Scientist: The target is a winged helix-turn-helix transcriptional regulator from Nonomuraea, possibly just one domain of it. Its sequence is: MDIDPDGIRAPYLQLADTLRARIETGEFPPGRKVPSQTQLEEESGLSRNTVKKALDVLKSEGLLITAPGRGLFVTGPDNTSPT

The starting binder is an antibody Fv, with heavy (HC) and light (LC) chains each numbered sequentially: VH: EVQLVQSGPELKKPGASVKVSCKASGYTFTFFAMNWVRQAPGQGLEWMGWINAMFDEPTYADDFKGRFVFSLDTSVSTAYLQISSLKAEDTAVYYCERQYPPDNWGQGTLVTVSS VL: DIQVTQSPSSLSASVGDRVTITCITSTDEVSVLNWYQQKPGKVPKLLISGATTLQPGVPSRFSGSGSGTDFTLTISSLQPEDVATYYCLQKPPDGWTFGQGTKVEIK

Computed backbone of the complex, before any changes:
Amino acid sequence: MDIDPDGIRAPYLQLADTLRARIETGEFPPGRKVPSQTQLEEESGLSRNTVKKALDVLKSEGLLITAPGRGLFVTGPDNTSPT
Amino acid sequence: EVQLVQSGPELKKPGASVKVSCKASGYTFTFFAMNWVRQAPGQGLEWMGWINAMFDEPTYADDFKGRFVFSLDTSVSTAYLQISSLKAEDTAVYYCERQYPPDNWGQGTLVTVSS
Amino acid sequence: DIQVTQSPSSLSASVGDRVTITCITSTDEVSVLNWYQQKPGKVPKLLISGATTLQPGVPSRFSGSGSGTDFTLTISSLQPEDVATYYCLQKPPDGWTFGQGTKVEIK
Repeated sequence: MDIDPDGIRAPYLQLADTLRARIETGEFPPGRKVPSQTQLEEESGLSRNTVKKALDVLKSEGLLITAPGRGLFVTGPDNTSPT
Repeated sequence: EVQLVQSGPELKKPGASVKVSCKASGYTFTFFAMNWVRQAPGQGLEWMGWINAMFDEPTYADDFKGRFVFSLDTSVSTAYLQISSLKAEDTAVYYCERQYPPDNWGQGTLVTVSS
Repeated sequence: DIQVTQSPSSLSASVGDRVTITCITSTDEVSVLNWYQQKPGKVPKLLISGATTLQPGVPSRFSGSGSGTDFTLTISSLQPEDVATYYCLQKPPDGWTFGQGTKVEIK
């Protein structure tokens, strides 16, 4: 995962961009779980707070929703049909 | 094309109830949350909360916990706002709005509460 | 509790003037900040999403800037059709908060 901590764009926004792209390419269709916060910490090497901020961006955009006790699920347009 | 079509204007007396509908078309209803936004005459926009159509779970802003109830009928792709024990200060236009760009607002429903 | 303070509450400017509207949020928590235009009797229209992203069909005289807690909507050259009330919206994951609105008028 290619995060530039010295760039103009904050690391949590860079992680959010990566996750958004994975959702938009259909890796996680609506109704599917995304990787857990712990898995994202491991994949990115970013702190727990930074990963939480990235996930909060996607929730605010309407791409993720919390199902209590079940994790974070994708919402929004279905992008699983490549053309 | 995404459309949100709301029920027509309502004139009510204090103490009555009203149910505003918001019928969605042009997208998969359960994939998006639905916001409710209030605007009293001459006033600003006020977020009332949303309902998660995937899990049928409402979330209310603090000022709207109580007399305001969000619900769904997924078989007809329709969201509802019910307001009980109406007060004069509930007079407003009520909008539904789909939570995800592009910008998709219902046309608004005027609810007037007067003696 | 998240608060969004929008200023000024109203302004009056001449056609061609540069107009600046600000929103200050009570927290720097991550959120999407949007700008809306509402003309009398009309539904709100999204102008700017994510603080800086101009929506399709919105004239290029509109721009958004800022980050953290300080955000700005700029109209580089005010036109008569820009008479409206403008709202910012901070979209934290737990609930949304509109600014109080800025009414823009032509002198």

Where does it sit?

Colleague: The HC covers target Pro30, the strands bearing Ile65 and Phe73, and the loop from Thr75 to Asp78. The LC meets the helix carrying Asp56 and Ser60. All structures and outcomes here come from computation, not measurement.

Scientist: How does a candidate with HC p.Phe31Leu, LC p.Leu33Phe and LC p.Lys91Ile fare?

Colleague: It outperforms the start in silico and becomes the working design. In CDR-H1, Leu31 keeps target Pro30 and the backbone hydrogen bond to Gly76, but loses Asp78. In CDR-L3, Ile91 holds target Ser60 as lysine did, while LC Phe33 makes no lasting contact. These contacts don't explain the gain.

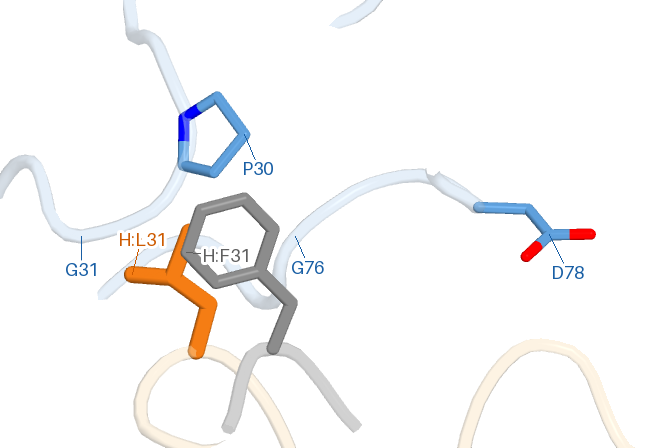
HC p.Phe31Leu near target Pro30, Gly76 and Asp78, with the old side chain gray, the new orange and the target blue. Dashes in these pictures mark polar contacts in a single prediction; the description keeps to bonds found in a majority of the models.

Scientist: What about LC p.Pro92Asn, in CDR-L3?

Colleague: Predicted binding is weaker, so we keep proline. Either residue only grazes target Ser60, but the pose shifts and LC Val30 loses target Lys53, Asp56 and Val57. Proline's rigid ring may help position the LC loops.

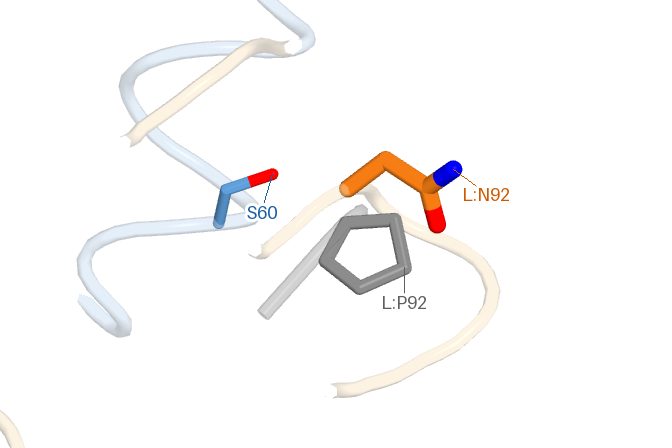
LC p.Pro92Asn beside target Ser60.

Scientist: And HC p.Leu31Ser?

Colleague: It ranks far worse and is dropped. The model can no longer place the antibody reliably. Serine still has the backbone needed to bond with target Gly76, so the likely loss is leucine's nonpolar bulk against Pro30.

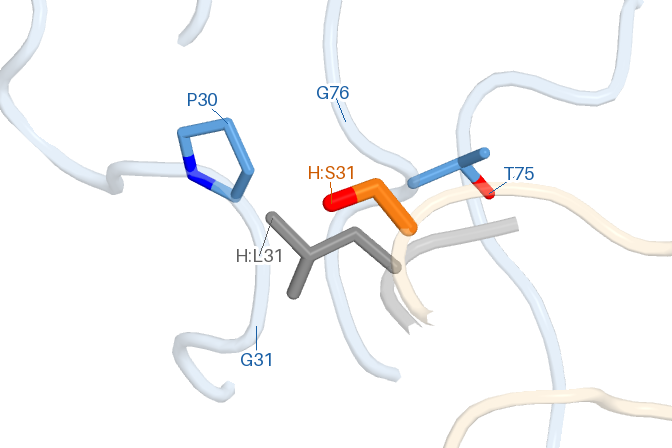
HC p.Leu31Ser laid onto the earlier pose, with target Pro30 and Gly76.

Scientist: Suppose we pair HC p.Ala33Gln with LC p.Glu29Ile?

Colleague: The pair is predicted to boost binding, and both join the working design. HC Gln33 reaches target Ile65, with which alanine had no stable contact. LC position 29, in CDR-L1, stays off the target. The longer HC side chain may help, but their effects aren't separated.

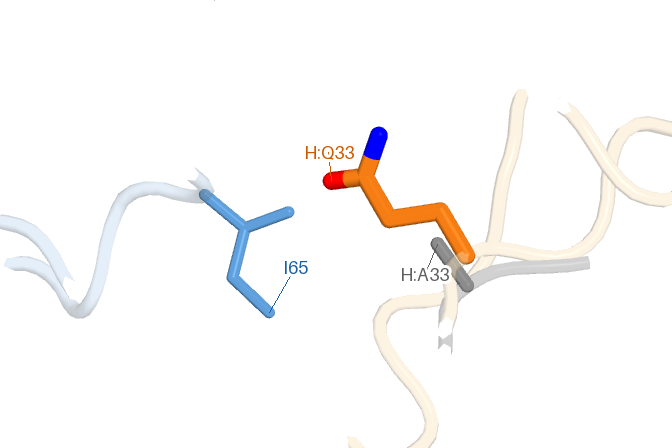
HC p.Ala33Gln beside target Ile65.

Scientist: What does HC p.Phe32Arg do?

Colleague: It ranks better and is carried forward. Phenylalanine simply rested against target Gly76. Arginine hydrogen-bonds to the backbone of Thr75, Gly76 and Pro77 and forms a salt bridge with Asp78, which HC Arg98 now pairs with too. A loop offering carbonyls and an acid plausibly suits a positively charged hydrogen-bond donor.

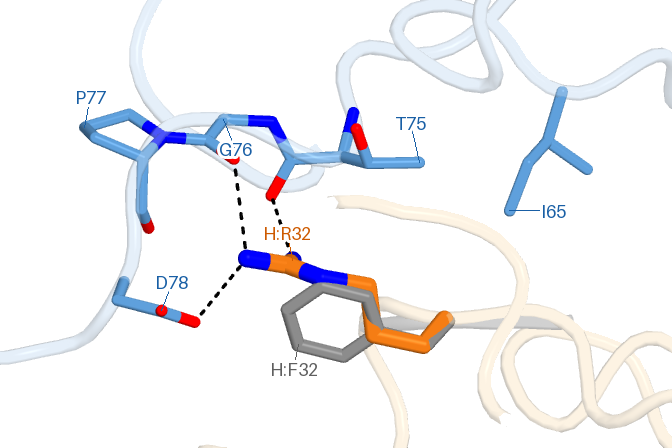
HC p.Phe32Arg with target Thr75, Gly76, Pro77 and Asp78.

Scientist: How about HC p.Gln33Ala with HC p.Tyr100Arg, in CDR-H3?

Colleague: Predicted binding is about the same, so the working design stands. Arg100 keeps tyrosine's contacts with target Gly62 and Leu63 and adds hydrogen bonds to Thr75 and Gly76. However, HC Arg32 lets go of Thr75, and Ala33 only brushes target Ile65. Gains and losses may cancel.

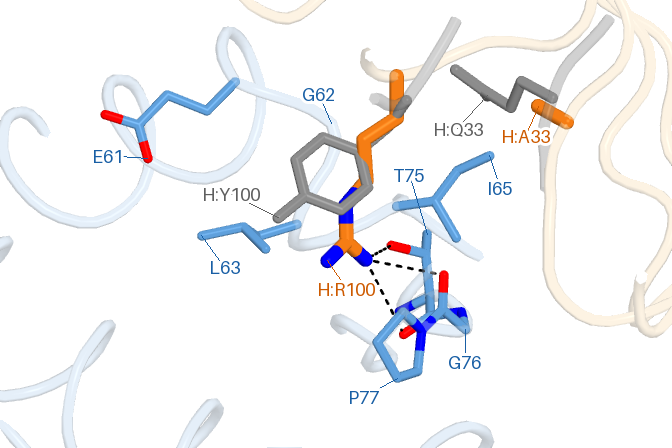
HC p.Tyr100Arg and p.Gln33Ala with target Gly62, Leu63, Ile65, Thr75 and Gly76.

Scientist: And HC p.Tyr100Arg with HC p.Tyr27Phe and HC p.Asn52Ser?

Colleague: This candidate is more likely to bind, by the model, and becomes the working design. Arg100 bonds to target Thr75 and Gly76 and now forms a salt bridge with Asp78. Phe27, lacking tyrosine's hydroxyl, skims target Pro77 through Thr80, while HC Gly26 gains backbone hydrogen bonds to Thr80 and framework Val2 meets Asn79. In CDR-H2, Ser52 gives up asparagine's bond to the target Thr66 backbone. The longer grip on the loop may outweigh that, though no single mutation can be credited.

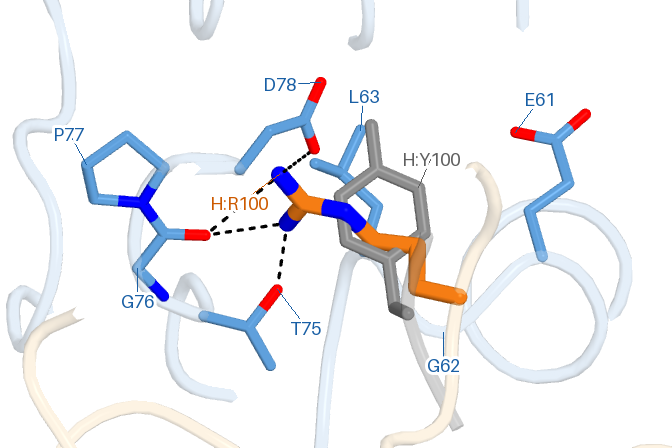
HC p.Tyr100Arg with target Gly62, Leu63, Thr75, Gly76 and Asp78.

Scientist: What happens with HC p.Phe27Tyr, p.Leu31Asn and p.Arg100Tyr?

Colleague: They underperform in silico and are set aside. Tyr100 finds a hydrogen bond to target Glu24 but loses arginine's links to Thr75, Gly76 and Asp78. Asn31 keeps Pro30 without Gly76, and Tyr27 only grazes Asp78. The contacts with target Asn79 and Thr80 also go, suggesting a looser hold on that loop.

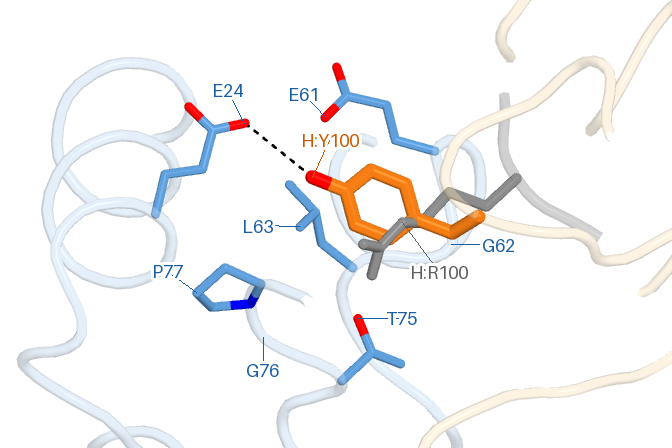
HC p.Arg100Tyr with target Glu24, Leu63, Thr75 and Gly76.

Scientist: Take HC p.Pro102Gln, LC p.Val32Asn and LC p.Pro93Tyr together.

Colleague: Predicted binding is far weaker, so none is kept. Previously, HC Pro102 lay against target Asp78, LC Val32 against Ser60 and Glu61, and LC Pro93 against Asp56 and Lys59. Now there is no dependable pose to inspect. Replacing compact residues, prolines among them, could disturb both fit and loop shape.

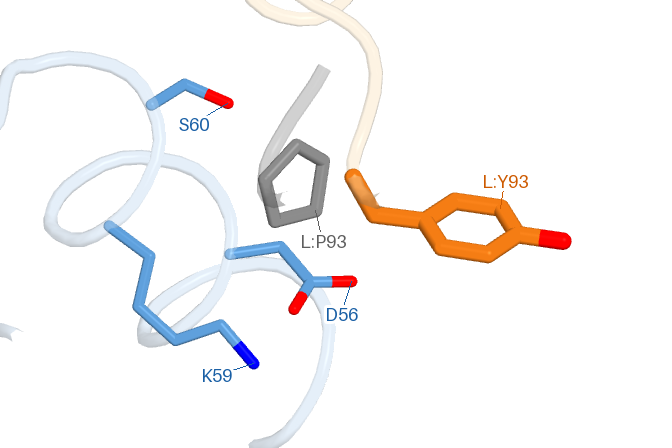
LC p.Pro93Tyr laid onto the earlier pose, with target Asp56, Lys59 and Ser60.

Scientist: What of HC p.Gly26Ala with HC p.Arg100Lys?

Colleague: That candidate ranks far worse and is discarded. Lysine keeps the bond to target Gly76 but loses the Thr75 bond, the Asp78 salt bridge and contact with Gly62 and Leu63. Ala26 loses the bonds to Thr80. Charge alone may not replace arginine's broad guanidinium group, and position 26 may need glycine's backbone freedom.

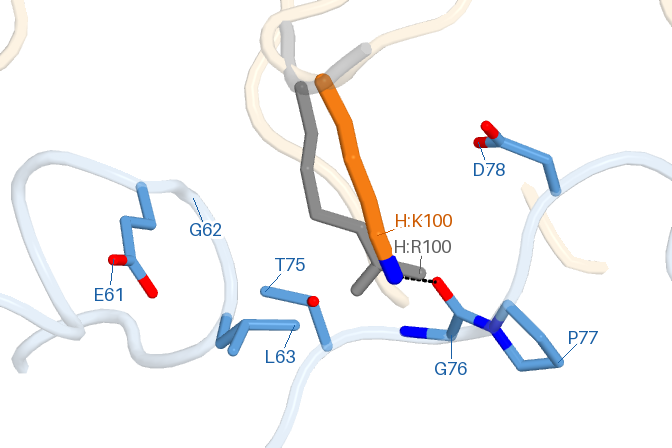
HC p.Arg100Lys with target Gly62, Leu63, Thr75, Gly76 and Asp78.

Scientist: And HC p.Arg100Leu with LC p.Pro92His?

Colleague: By the model, it is much less likely to bind, and the working design stays. Leucine's side chain cannot hydrogen-bond, and it retains only target Gly62. The Asn79 and Thr80 contacts disappear too. LC His92 grazes target Ser60 as proline did, but could be unsettling its own loop.

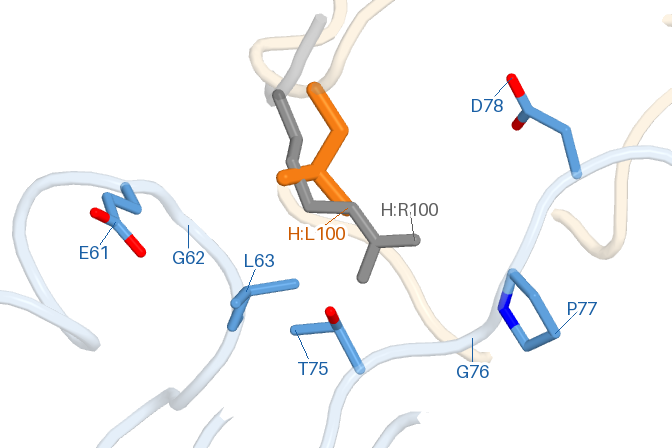
HC p.Arg100Leu with target Gly62, Thr75, Gly76 and Asp78.

Scientist: In CDR-H2, what do HC p.Ser52Gly and p.Phe55Val do?

Colleague: They are predicted to diminish binding, so neither stays. Phe55 spanned target Ile65, Ala67 and Phe73, whereas valine reaches only Ala67. Gly52 loses serine's light touch on Ile65, and the Asn79 and Thr80 contacts go. This nonpolar strand surface probably favors a large side chain.

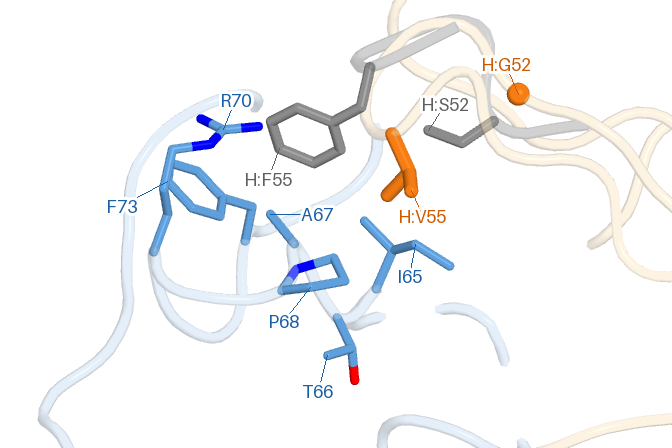
HC p.Phe55Val and p.Ser52Gly with target Ile65, Ala67 and Phe73.

Scientist: How do HC p.Leu31Asn, p.Ser52Asn and p.Arg100Tyr compare?

Colleague: They rank worse and are left behind. Asn52 restores the bond to target Thr66, but Asn31 merely skims Pro30 and loses Gly76. Tyr100 keeps Gly62 and Leu63 without arginine's polar links, and the Thr80 bonds vanish. The strand contact apparently cannot make up for these losses.

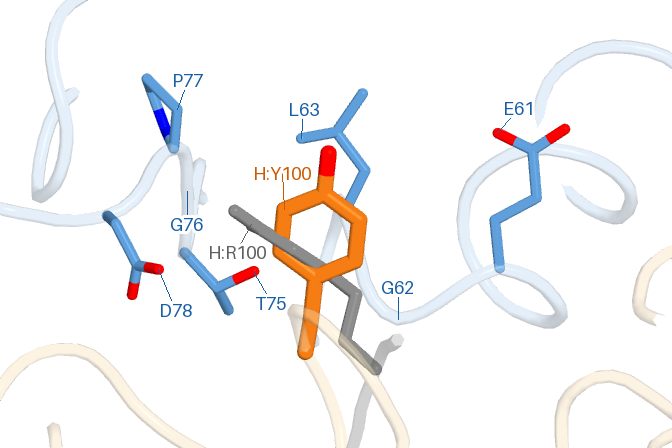
HC p.Arg100Tyr with target Gly62, Leu63, Thr75 and Gly76.

Scientist: Consider HC p.Gly26Tyr, HC p.Phe27Asp and LC p.Val30Pro.

Colleague: The combination underperforms badly in silico and is not adopted. HC positions 26 and 27 both disengage, and aspartate may be unwelcome near target Asp78. In CDR-L1, Pro30 keeps target Lys53 but loses valine's contacts with Asp56 and Val57. Either chain could be responsible.

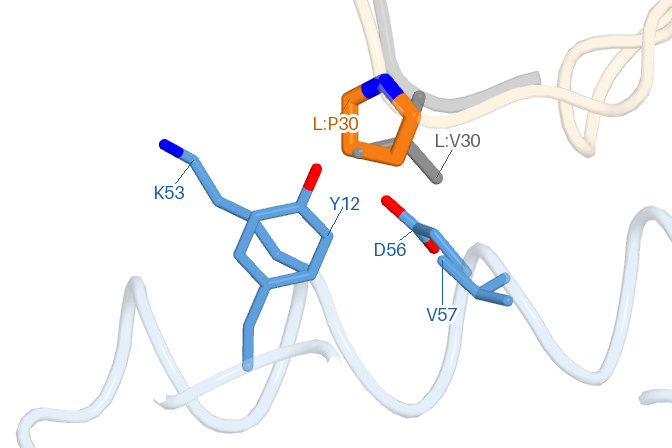
LC p.Val30Pro with target Lys53, Asp56 and Val57.

Scientist: What about HC p.Phe27Leu, LC p.Ser31Asn and LC p.Pro92Ala?

Colleague: Predicted binding is much weaker, so the working design is unchanged. Leu27 no longer reaches target Thr80, and HC Gly26 bonds to Asn79 instead, as though the loop has slipped. LC Asn31 trades a light touch on target Ser60 for a hydrogen bond to Tyr12, while Ala92 leaves Ser60. The slippage or the lost proline may be to blame.

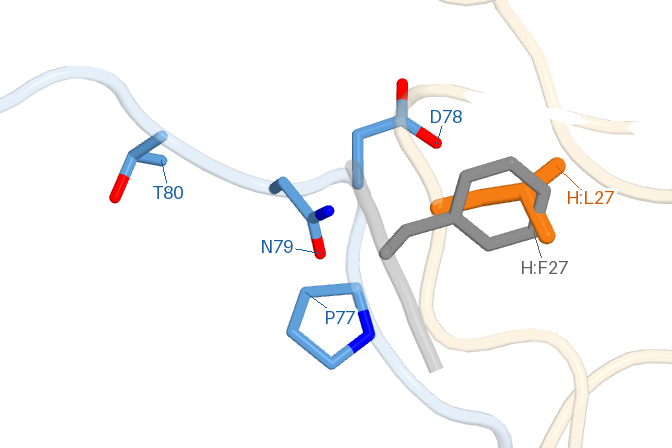
HC p.Phe27Leu with target Pro77, Asp78, Asn79 and Thr80.

Scientist: Which design comes out best overall?

Colleague: The one carrying HC Phe27, Leu31, Arg32, Gln33, Ser52 and Arg100, with LC Ile29, Phe33 and Ile91. It ranks far better than the start, with a confidently predicted interface: VH: EVQLVQSGPELKKPGASVKVSCKASGFTFTLRQMNWVRQAPGQGLEWMGWISAMFDEPTYADDFKGRFVFSLDTSVSTAYLQISSLKAEDTAVYYCERQRPPDNWGQGTLVTVSS VL: DIQVTQSPSSLSASVGDRVTITCITSTDIVSVFNWYQQKPGKVPKLLISGATTLQPGVPSRFSGSGSGTDFTLTISSLQPEDVATYYCLQIPPDGWTFGQGTKVEIK

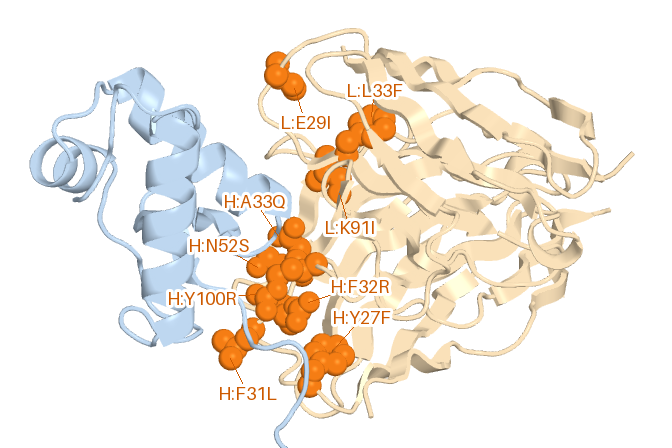
The final complex, with the target pale blue, the binder pale orange and side chains that differ from the start as orange spheres.

Scientist: So what does this target want from a binder?

Colleague: The predictions favor gripping its Thr75 to Thr80 loop, with arginines at HC 32, 98 and 100 around Asp78 and glycine at HC 26 against Thr80. Arginine at 32 helps on its own, while the evidence at 100 comes from combinations. They also favor nonpolar bulk: HC Leu31 on target Pro30, and HC Phe55 over Ile65 and Phe73. Along the target helix, they favor compact LC Val30, Val32 and Pro93, supported by Pro92.

The clearest things to avoid are serine at HC 31 and asparagine at LC 92. With less certainty, the predictions also discourage replacing HC Gly26, Phe27 or Arg100, or shrinking HC Phe55.